The target was the CTCK domain of Slit homolog 1 protein from Caenorhabditis elegans: CDKQKFRRHHIENECRSVDRIKIAECNGYCGGEQNCCTAVKKKQRKVKMICKNGTTKISTVHIIRQCQCEPTKSV

The starting antibody Fv, numbered sequentially along each chain, was: VH: EVQLVQSGAEVKKPGSSVKVSCKASGYIDDYLIIHWVRQAPGQGLEWIGEIIARLDKANYNQKFKDRATLTVDKSTSTAYMELSSLRSEDTAVYYCAREELEDDFYIGMDIWGQGTLVTVSS VL: DIQMTQSPSSVSASVGDRVTITCKASQGIGDFLAWYQQKPGKSPKLLIYAGGNLVSGVPSRFSDSGSGTDFTLTISSLQPEDFATYFCQQQYITPLTFGGGTKVEIK

In silico complex, binder last:
Amino acid sequence: CDKQKFRRHHIENECRSVDRIKIAECNGYCGGEQNCCTAVKKKQRKVKMICKNGTTKISTVHIIRQCQCEPTKSV
Amino acid sequence: EVQLVQSGAEVKKPGSSVKVSCKASGYIDDYLIIHWVRQAPGQGLEWIGEIIARLDKANYNQKFKDRATLTVDKSTSTAYMELSSLRSEDTAVYYCAREELEDDFYIGMDIWGQGTLVTVSS
Amino acid sequence: DIQMTQSPSSVSASVGDRVTITCKASQGIGDFLAWYQQKPGKSPKLLIYAGGNLVSGVPSRFSDSGSGTDFTLTISSLQPEDFATYFCQQQYITPLTFGGGTKVEIK
């Protein structure tokens, strides 16, 4: 279970970030189907967006700081 | 440390154009947005548009879209606002202001030029 | 376009008074609101930006509150240098728009 880093545009509705931003995803095997690789720490980042209609706006993006295997119970 | 120094006051006739410059002193890079804002005498503030320096891409208030042109010359660290087909109601102080486009540090228009008075009269 | 309605248009106050200025957005803008101070013949000066954050060097007597559509700037104890015009501005989406201003005058 690892934090995998990417540089890509954040997409939100009809808008995309001006720049590619550093983001992370939690990936990896957790030793069984009863465990999930999940985000346990995040931080906020404000990102300038350009929308299809030409406007710009600010969005808040949550960036994964730490991934961890967590037990998952049947629900 | 960035400072914005604008060109001097101008007197123009109706129907003409004006081009106001805004020179950044010190640091300039691809992570700047330059906004243009005007203030008619005794009135509030009106956003004209913005230019994202790295992309050389301008976005305009629809009110000014057909008459305003925003450009940046990175080699001289100077932004320009040109307004054509001037009318008496365009008499105002024109400001440039910077917005820094960096990760995790959004403040908005934190540094303003001193303003350029443009007077449109016959 | 998001209209910013600011009130009152003017305030007469004395040094030491508490001054409150309100700003209302026509649509939700989250916490993306800025406050500016402008003195005659000068450029606007940013005081507070999105999230109620005070710009470095701005006195702690300045504060704001609110989110969504209703915002308030407070000067807790007015000082002689605070007599000026104050503007709110939504930072959320273009076209960027300003309130009409509030002139704070000596009583």

All structures and binding effects described here were computed, and none was measured.

The first mutant, VH E50L, underperformed the starting design in silico. E50 in CDR-H2 had formed a hydrogen bond with target T56, which a leucine side chain cannot do. Loss of that polar contact was a plausible cause, although the mutant could not be placed reliably on the target. The starting design remained the incumbent.

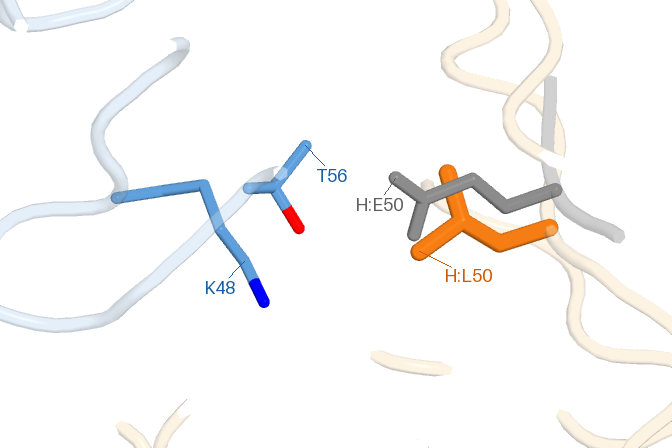
VH E50L is shown with the old side chain in gray, the new one in orange and target K48 and T56 in blue. Dashes in these pictures mark polar contacts in a single prediction; the text counts only contacts that most of the models share.

VH E99D/VL Y92L was computed to be unfavorable. In the incumbent, E99 in CDR-H3 formed a salt bridge with target K48, and Y92 in CDR-L3 paired backbone to backbone with target I58. Aspartate keeps the charge but shortens its reach. With no dependable model of the mutant complex, that explanation could not be separated from an effect of removing the tyrosine ring.

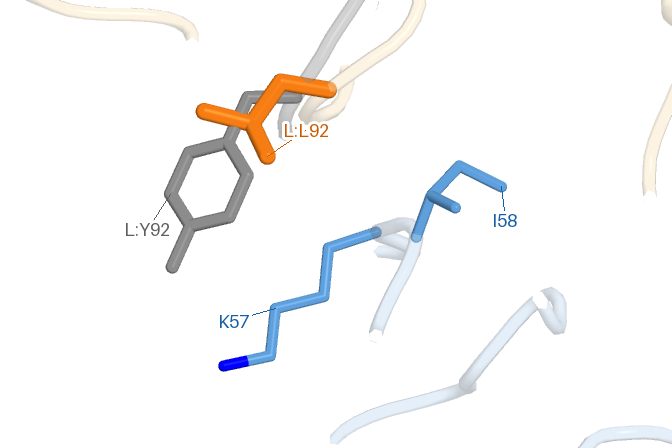
VL Y92L is shown beside target K57 and I58.

VH D103E/VL I93L was predicted to be damaging. D103 in CDR-H3 had only grazed target R45, while I93 in CDR-L3 had rested against target K57. Both mutations preserved the chemical class of the side chain, and the mutant's binding geometry was uncertain, so the contacts did not explain the decline.

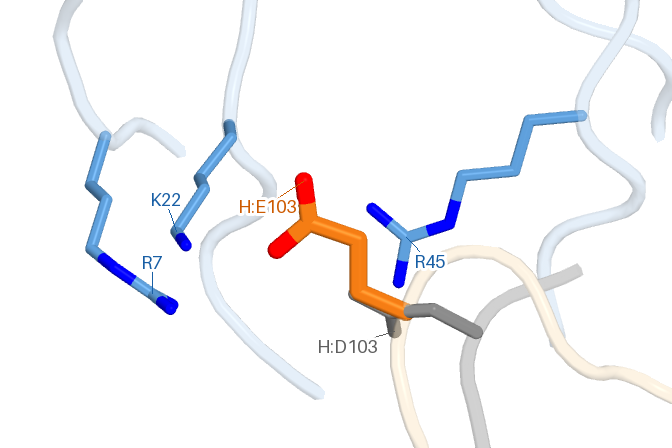
VH D103E is shown with target R7, K22 and R45.

VH E50S underperformed the incumbent in silico and gave no reliable bound structure. Serine can form hydrogen bonds, but it may have been too short to reach target T56 as glutamate had. Together with the leucine result, this suggested that the position needed the length or charge of glutamate, beyond polarity alone.

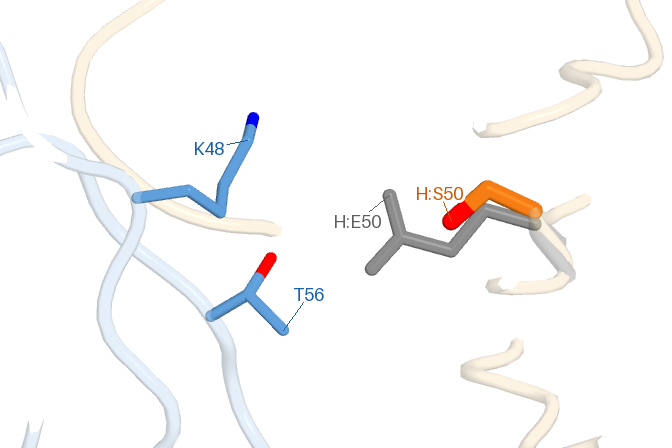
VH E50S appears alongside target K48 and T56.

For VH D104F/VL T94V, the computed effect was strongly unfavorable. D104 in CDR-H3 had lain at the edge of contact with target K43, Q44 and R45, and T94 in CDR-L3 had hydrogen-bonded to the backbone of target T56 through both its main chain and its hydroxyl. Exchanging an acid for a bulky ring beside basic residues may have been costly, but the mutant had no well-defined placement and neither mutation was isolated.

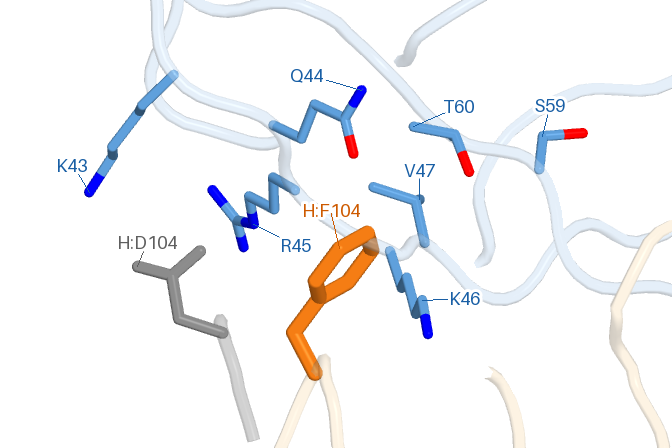
VH D104F is overlaid on the incumbent's pose, with target residues including K43, Q44 and R45.

VL F32W was predicted to be severely damaging. F32 in CDR-L1 had packed against target K46 and I58, whereas the tryptophan mutant could not be positioned with confidence. Since aromatic character was retained, the larger ring may simply have exceeded the available space.

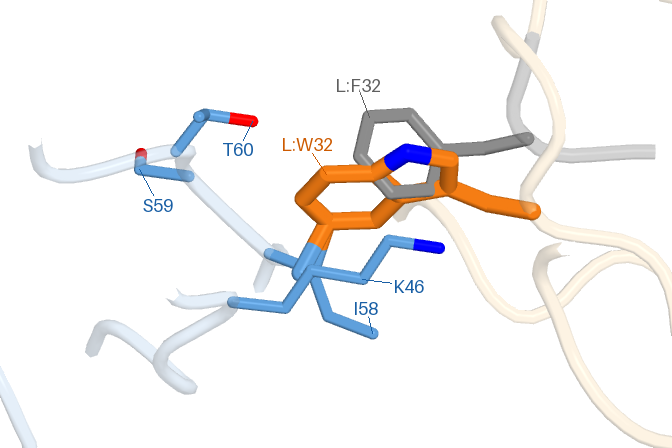
VL F32W is shown with target K46, I58, S59 and T60.

VL I93Q was computed to be unfavorable. The isoleucine had lain against target K57, whose long hydrocarbon stem offers a nonpolar surface despite its charged tip. A polar amide presumably suited that surface less well, although the glutamine's own contacts could not be established.

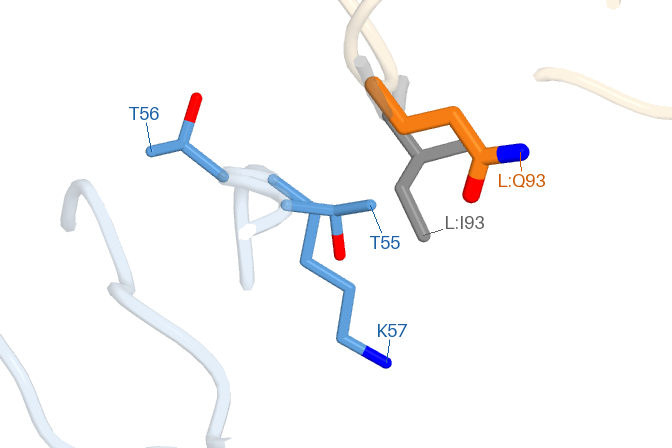
VL I93Q is drawn next to target T55, T56 and K57.

VL I93T/T94N underperformed by a wide margin in silico, leaving no trustworthy bound arrangement. These adjacent CDR-L3 residues had supplied the packing against target K57 and the hydrogen bonding to target T56. Reduced nonpolar surface at VL 93, or loss at VL 94 of the β-branching that favors an extended backbone, could have unsettled this segment.

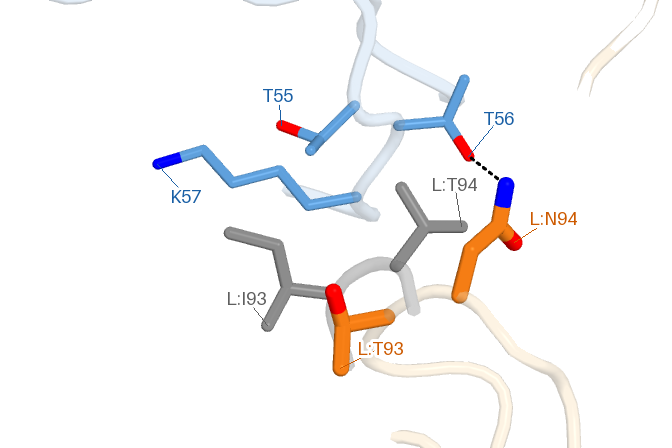
VL I93T/T94N is shown with target T55, T56 and K57.

VH I33A/VL T94I was predicted to be advantageous and became the incumbent. VL I94 kept the backbone pairing with target T56, gave up the hydroxyl bond and added packing against target T55. VH A33 in CDR-H1 only brushed target K48, as the isoleucine had, but VH L32, I52 and E99 now packed against that lysine. The smaller residue may have let its neighbors close in, though the gain could not be assigned to either mutation alone.

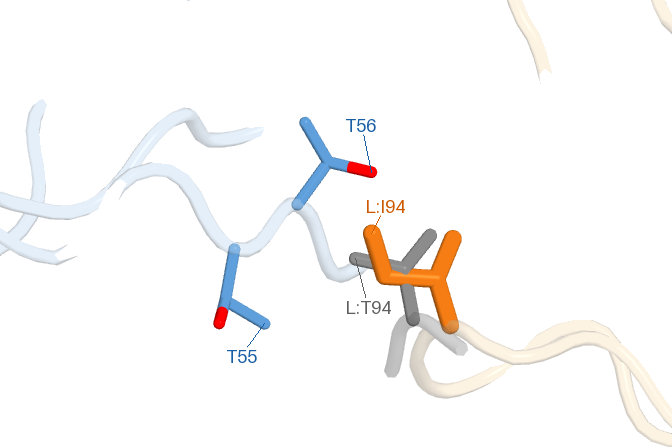
VL T94I is shown beside target T55 and T56.

Against the new incumbent, VH D104Y/VL D31Q was computed to be highly unfavorable. VH D104 had by now packed against target R45 and formed a salt bridge with it, while VL D31 in CDR-L1 formed one with target K46. The mutant's placement was unresolved, but removing negative charge opposite this basic stretch was a likely cause.

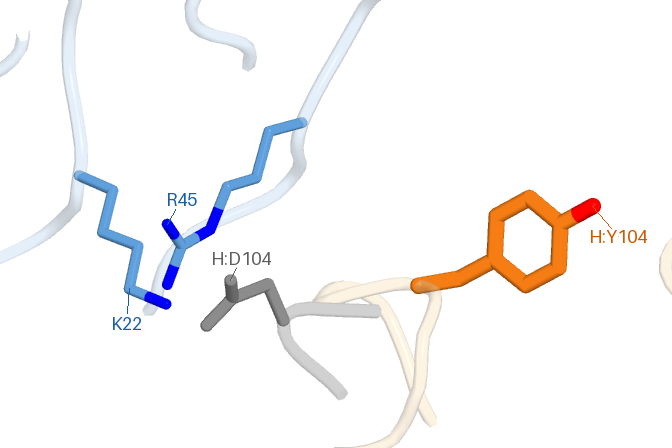
VH D104Y is superimposed on the incumbent's pose near target K22 and R45.

VH A33W/R54Q greatly underperformed in silico, and no credible complex emerged. A33 had made marginal contact with target K48, and R54 in CDR-H2 had formed a salt bridge with target D19. Tryptophan may have crowded the residues gathered around the lysine, and neutral glutamine could not preserve the charge pair. Either could have contributed.

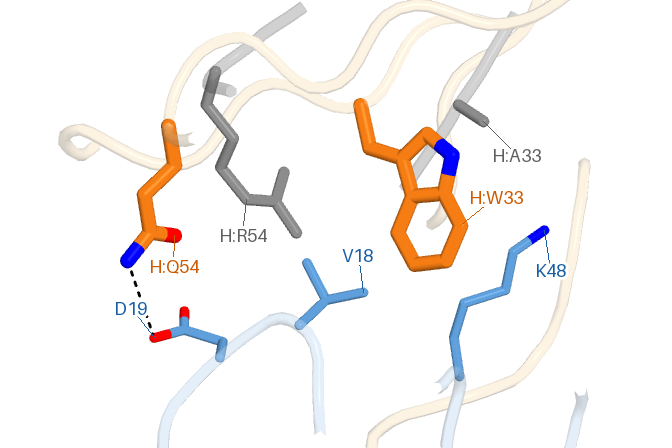
VH A33W/R54Q appears with target V18, D19 and K48.

VL F32T outperformed the incumbent in silico and was carried forward. Threonine retained the packing against target K46 and I58 but not the phenylalanine's contact with target S59, and VH D104 ceased to pack against target R45. These losses did not account for the gain. Read with the tryptophan result, it suggested that a compact side chain fitted this part of CDR-L1 better.

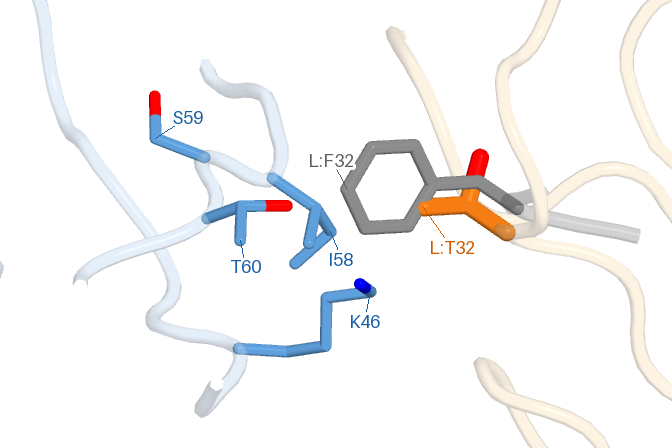
VL F32T is drawn with target K46, I58, S59 and T60.

VH Y31R/L101Y was computed to be favorable and replaced the incumbent. Y31 in CDR-H1 had made no consistent contact, whereas R31 lay against target D19 and formed a salt bridge with it. In CDR-H3, L101 had only skimmed target D19, whereas Y101 packed against target K48 and hydrogen-bonded to its backbone. Both new side chains thus found complementary partners, and their separate contributions were unknown.

Nearby, VH D103 gained a salt bridge with target R45, VH D104 a hydrogen bond to the backbone of target K22, and VH F105 packing against target K46. VH L32 lost its packing with target V18 and K48, as did VL T32 with target K46.

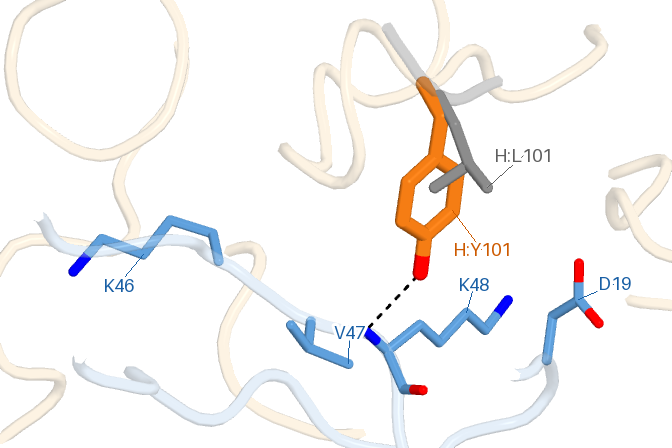
VH L101Y is shown among target D19, K46, V47 and K48.

VH Y106F/VL D31G was predicted to be very damaging. Y106 in CDR-H3 had paired with the backbone of target K46 and packed against target K46, K48 and I58, while VL D31 held its salt bridge to target K46. Phenylalanine could in principle keep the ring and backbone contacts, which pointed toward loss of the aspartate. That remained an inference, because the mutations came together and the complex was not modelled reliably.

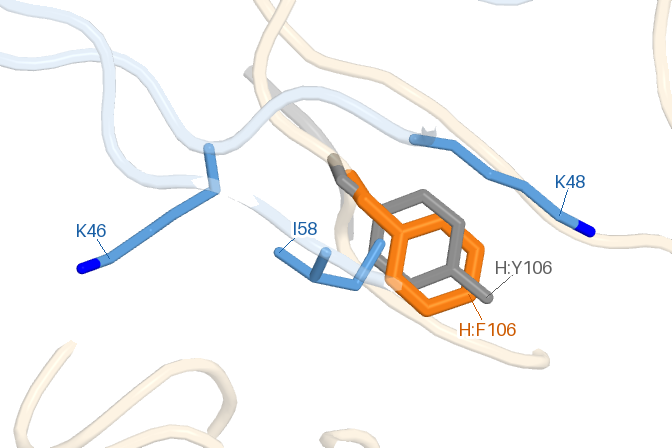
VH Y106F is laid over the incumbent's pose with target K46, K48 and I58.

VL G51Y/Y92E underperformed in silico. G51 in CDR-L2 had scarcely reached target K46, and Y51 instead packed against target Q44. E92 retained the backbone hydrogen bond to target I58, but neighboring VL I93 lost its packing against target T55. A disturbance of CDR-L3 may therefore have outweighed the added contact.

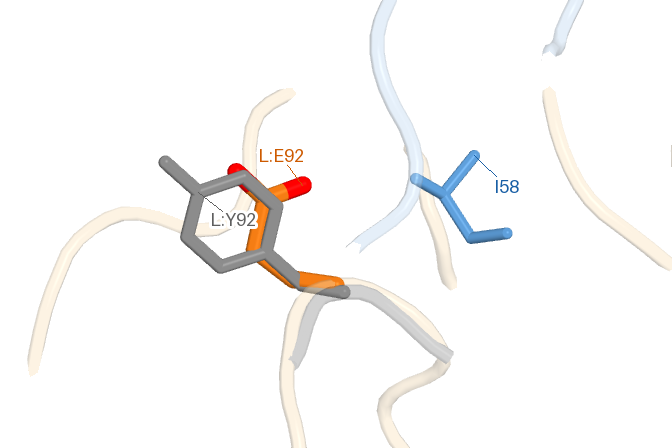
VL Y92E is shown next to target I58.

The computed effect of VH E50R/D103W was strongly unfavorable. In the incumbent, E50 formed a salt bridge with target K48 as well as its hydrogen bond to target T56. D103 formed salt bridges with target K22 and R45, plus a backbone hydrogen bond with the latter. The mutant's binding mode was undetermined, but reversing one charge and removing another probably conflicted with this basic surface.

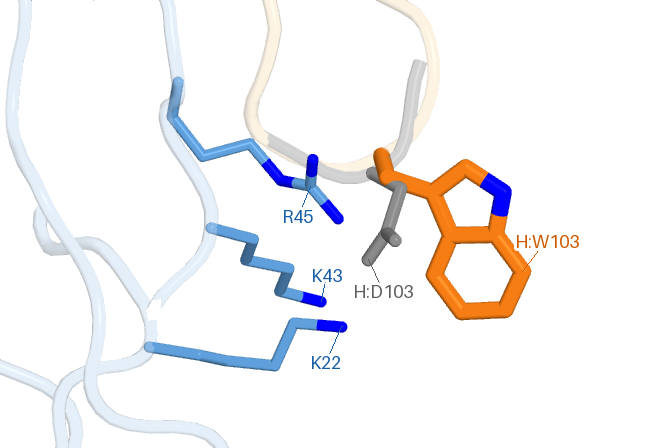
VH D103W is overlaid on the incumbent's pose beside target K22, K43 and R45.

VH I52L was predicted to be tolerated, with essentially no change, and the incumbent was kept. I52 in CDR-H2 had made only glancing contact with target V18, K48 and T56, while leucine packed against target V18. That closer nonpolar contact brought no evident benefit.

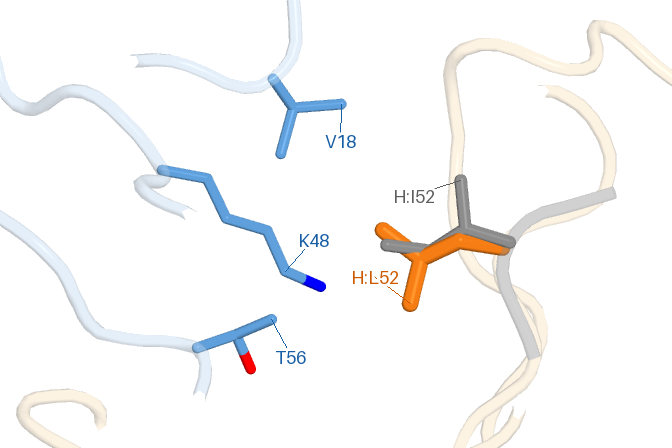
VH I52L appears with target V18, K48 and T56.

VH D103G/F105S was computed to be unfavorable. Glycine made no sustained contact in place of the salt bridges to target K22 and R45, and serine only lightly met target R45 and K46, where phenylalanine had packed. VH Y101 also lost its packing against target K48. A new salt bridge between VH D104 and target R7 apparently did not compensate for the charge and bulk removed from CDR-H3.

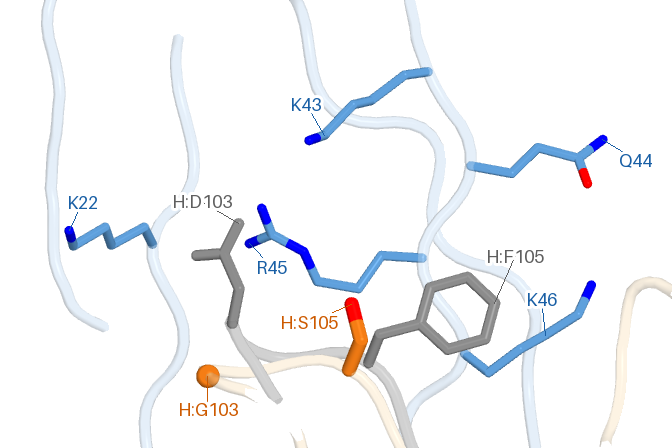
VH D103G/F105S is shown with target K22, K43, Q44, R45 and K46.

The best design overall carried VH Y31R/I33A/L101Y and VL F32T/T94I. It far outperformed the starting design in silico, and its interface was predicted with confidence. Its sequence was: VH: EVQLVQSGAEVKKPGSSVKVSCKASGYIDDRLAIHWVRQAPGQGLEWIGEIIARLDKANYNQKFKDRATLTVDKSTSTAYMELSSLRSEDTAVYYCAREEYEDDFYIGMDIWGQGTLVTVSS VL: DIQMTQSPSSVSASVGDRVTITCKASQGIGDTLAWYQQKPGKSPKLLIYAGGNLVSGVPSRFSDSGSGTDFTLTISSLQPEDFATYFCQQQYIIPLTFGGGTKVEIK

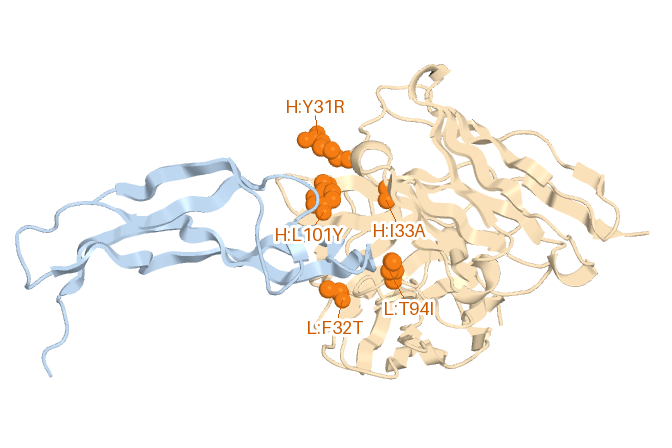
The final complex is shown with the target in pale blue, the binder in pale orange and the side chains that differ from the start as orange spheres.

Overall, the predictions favored acidic side chains facing the target's basic strands: glutamates at VH 50 and 99 for target K48, aspartate at VH 103 for target K22 and R45, and aspartate at VL 31 for target K46. Arginine at VH 31 complemented the target's acidic loop residue D19. Aromatic residues at VH 101, 105 and 106 covered target R45, K46 and K48, with Y101 and Y106 also hydrogen-bonding to the target backbone.

In VL, the favored arrangement paired the backbones of Y92 and I94 with target I58 and T56, laid isoleucines 93 and 94 over target T55 and K57, and set a compact threonine at position 32 against target I58. Single mutants argued against leucine or serine at VH 50, tryptophan at VL 32 and glutamine at VL 93, while VH 52 accepted either isoleucine or leucine. Less directly, the paired mutations argued for a small residue at VH 33 and against removing or reversing the interface's negative charges, especially by putting large aromatics in place of VH D103 or D104.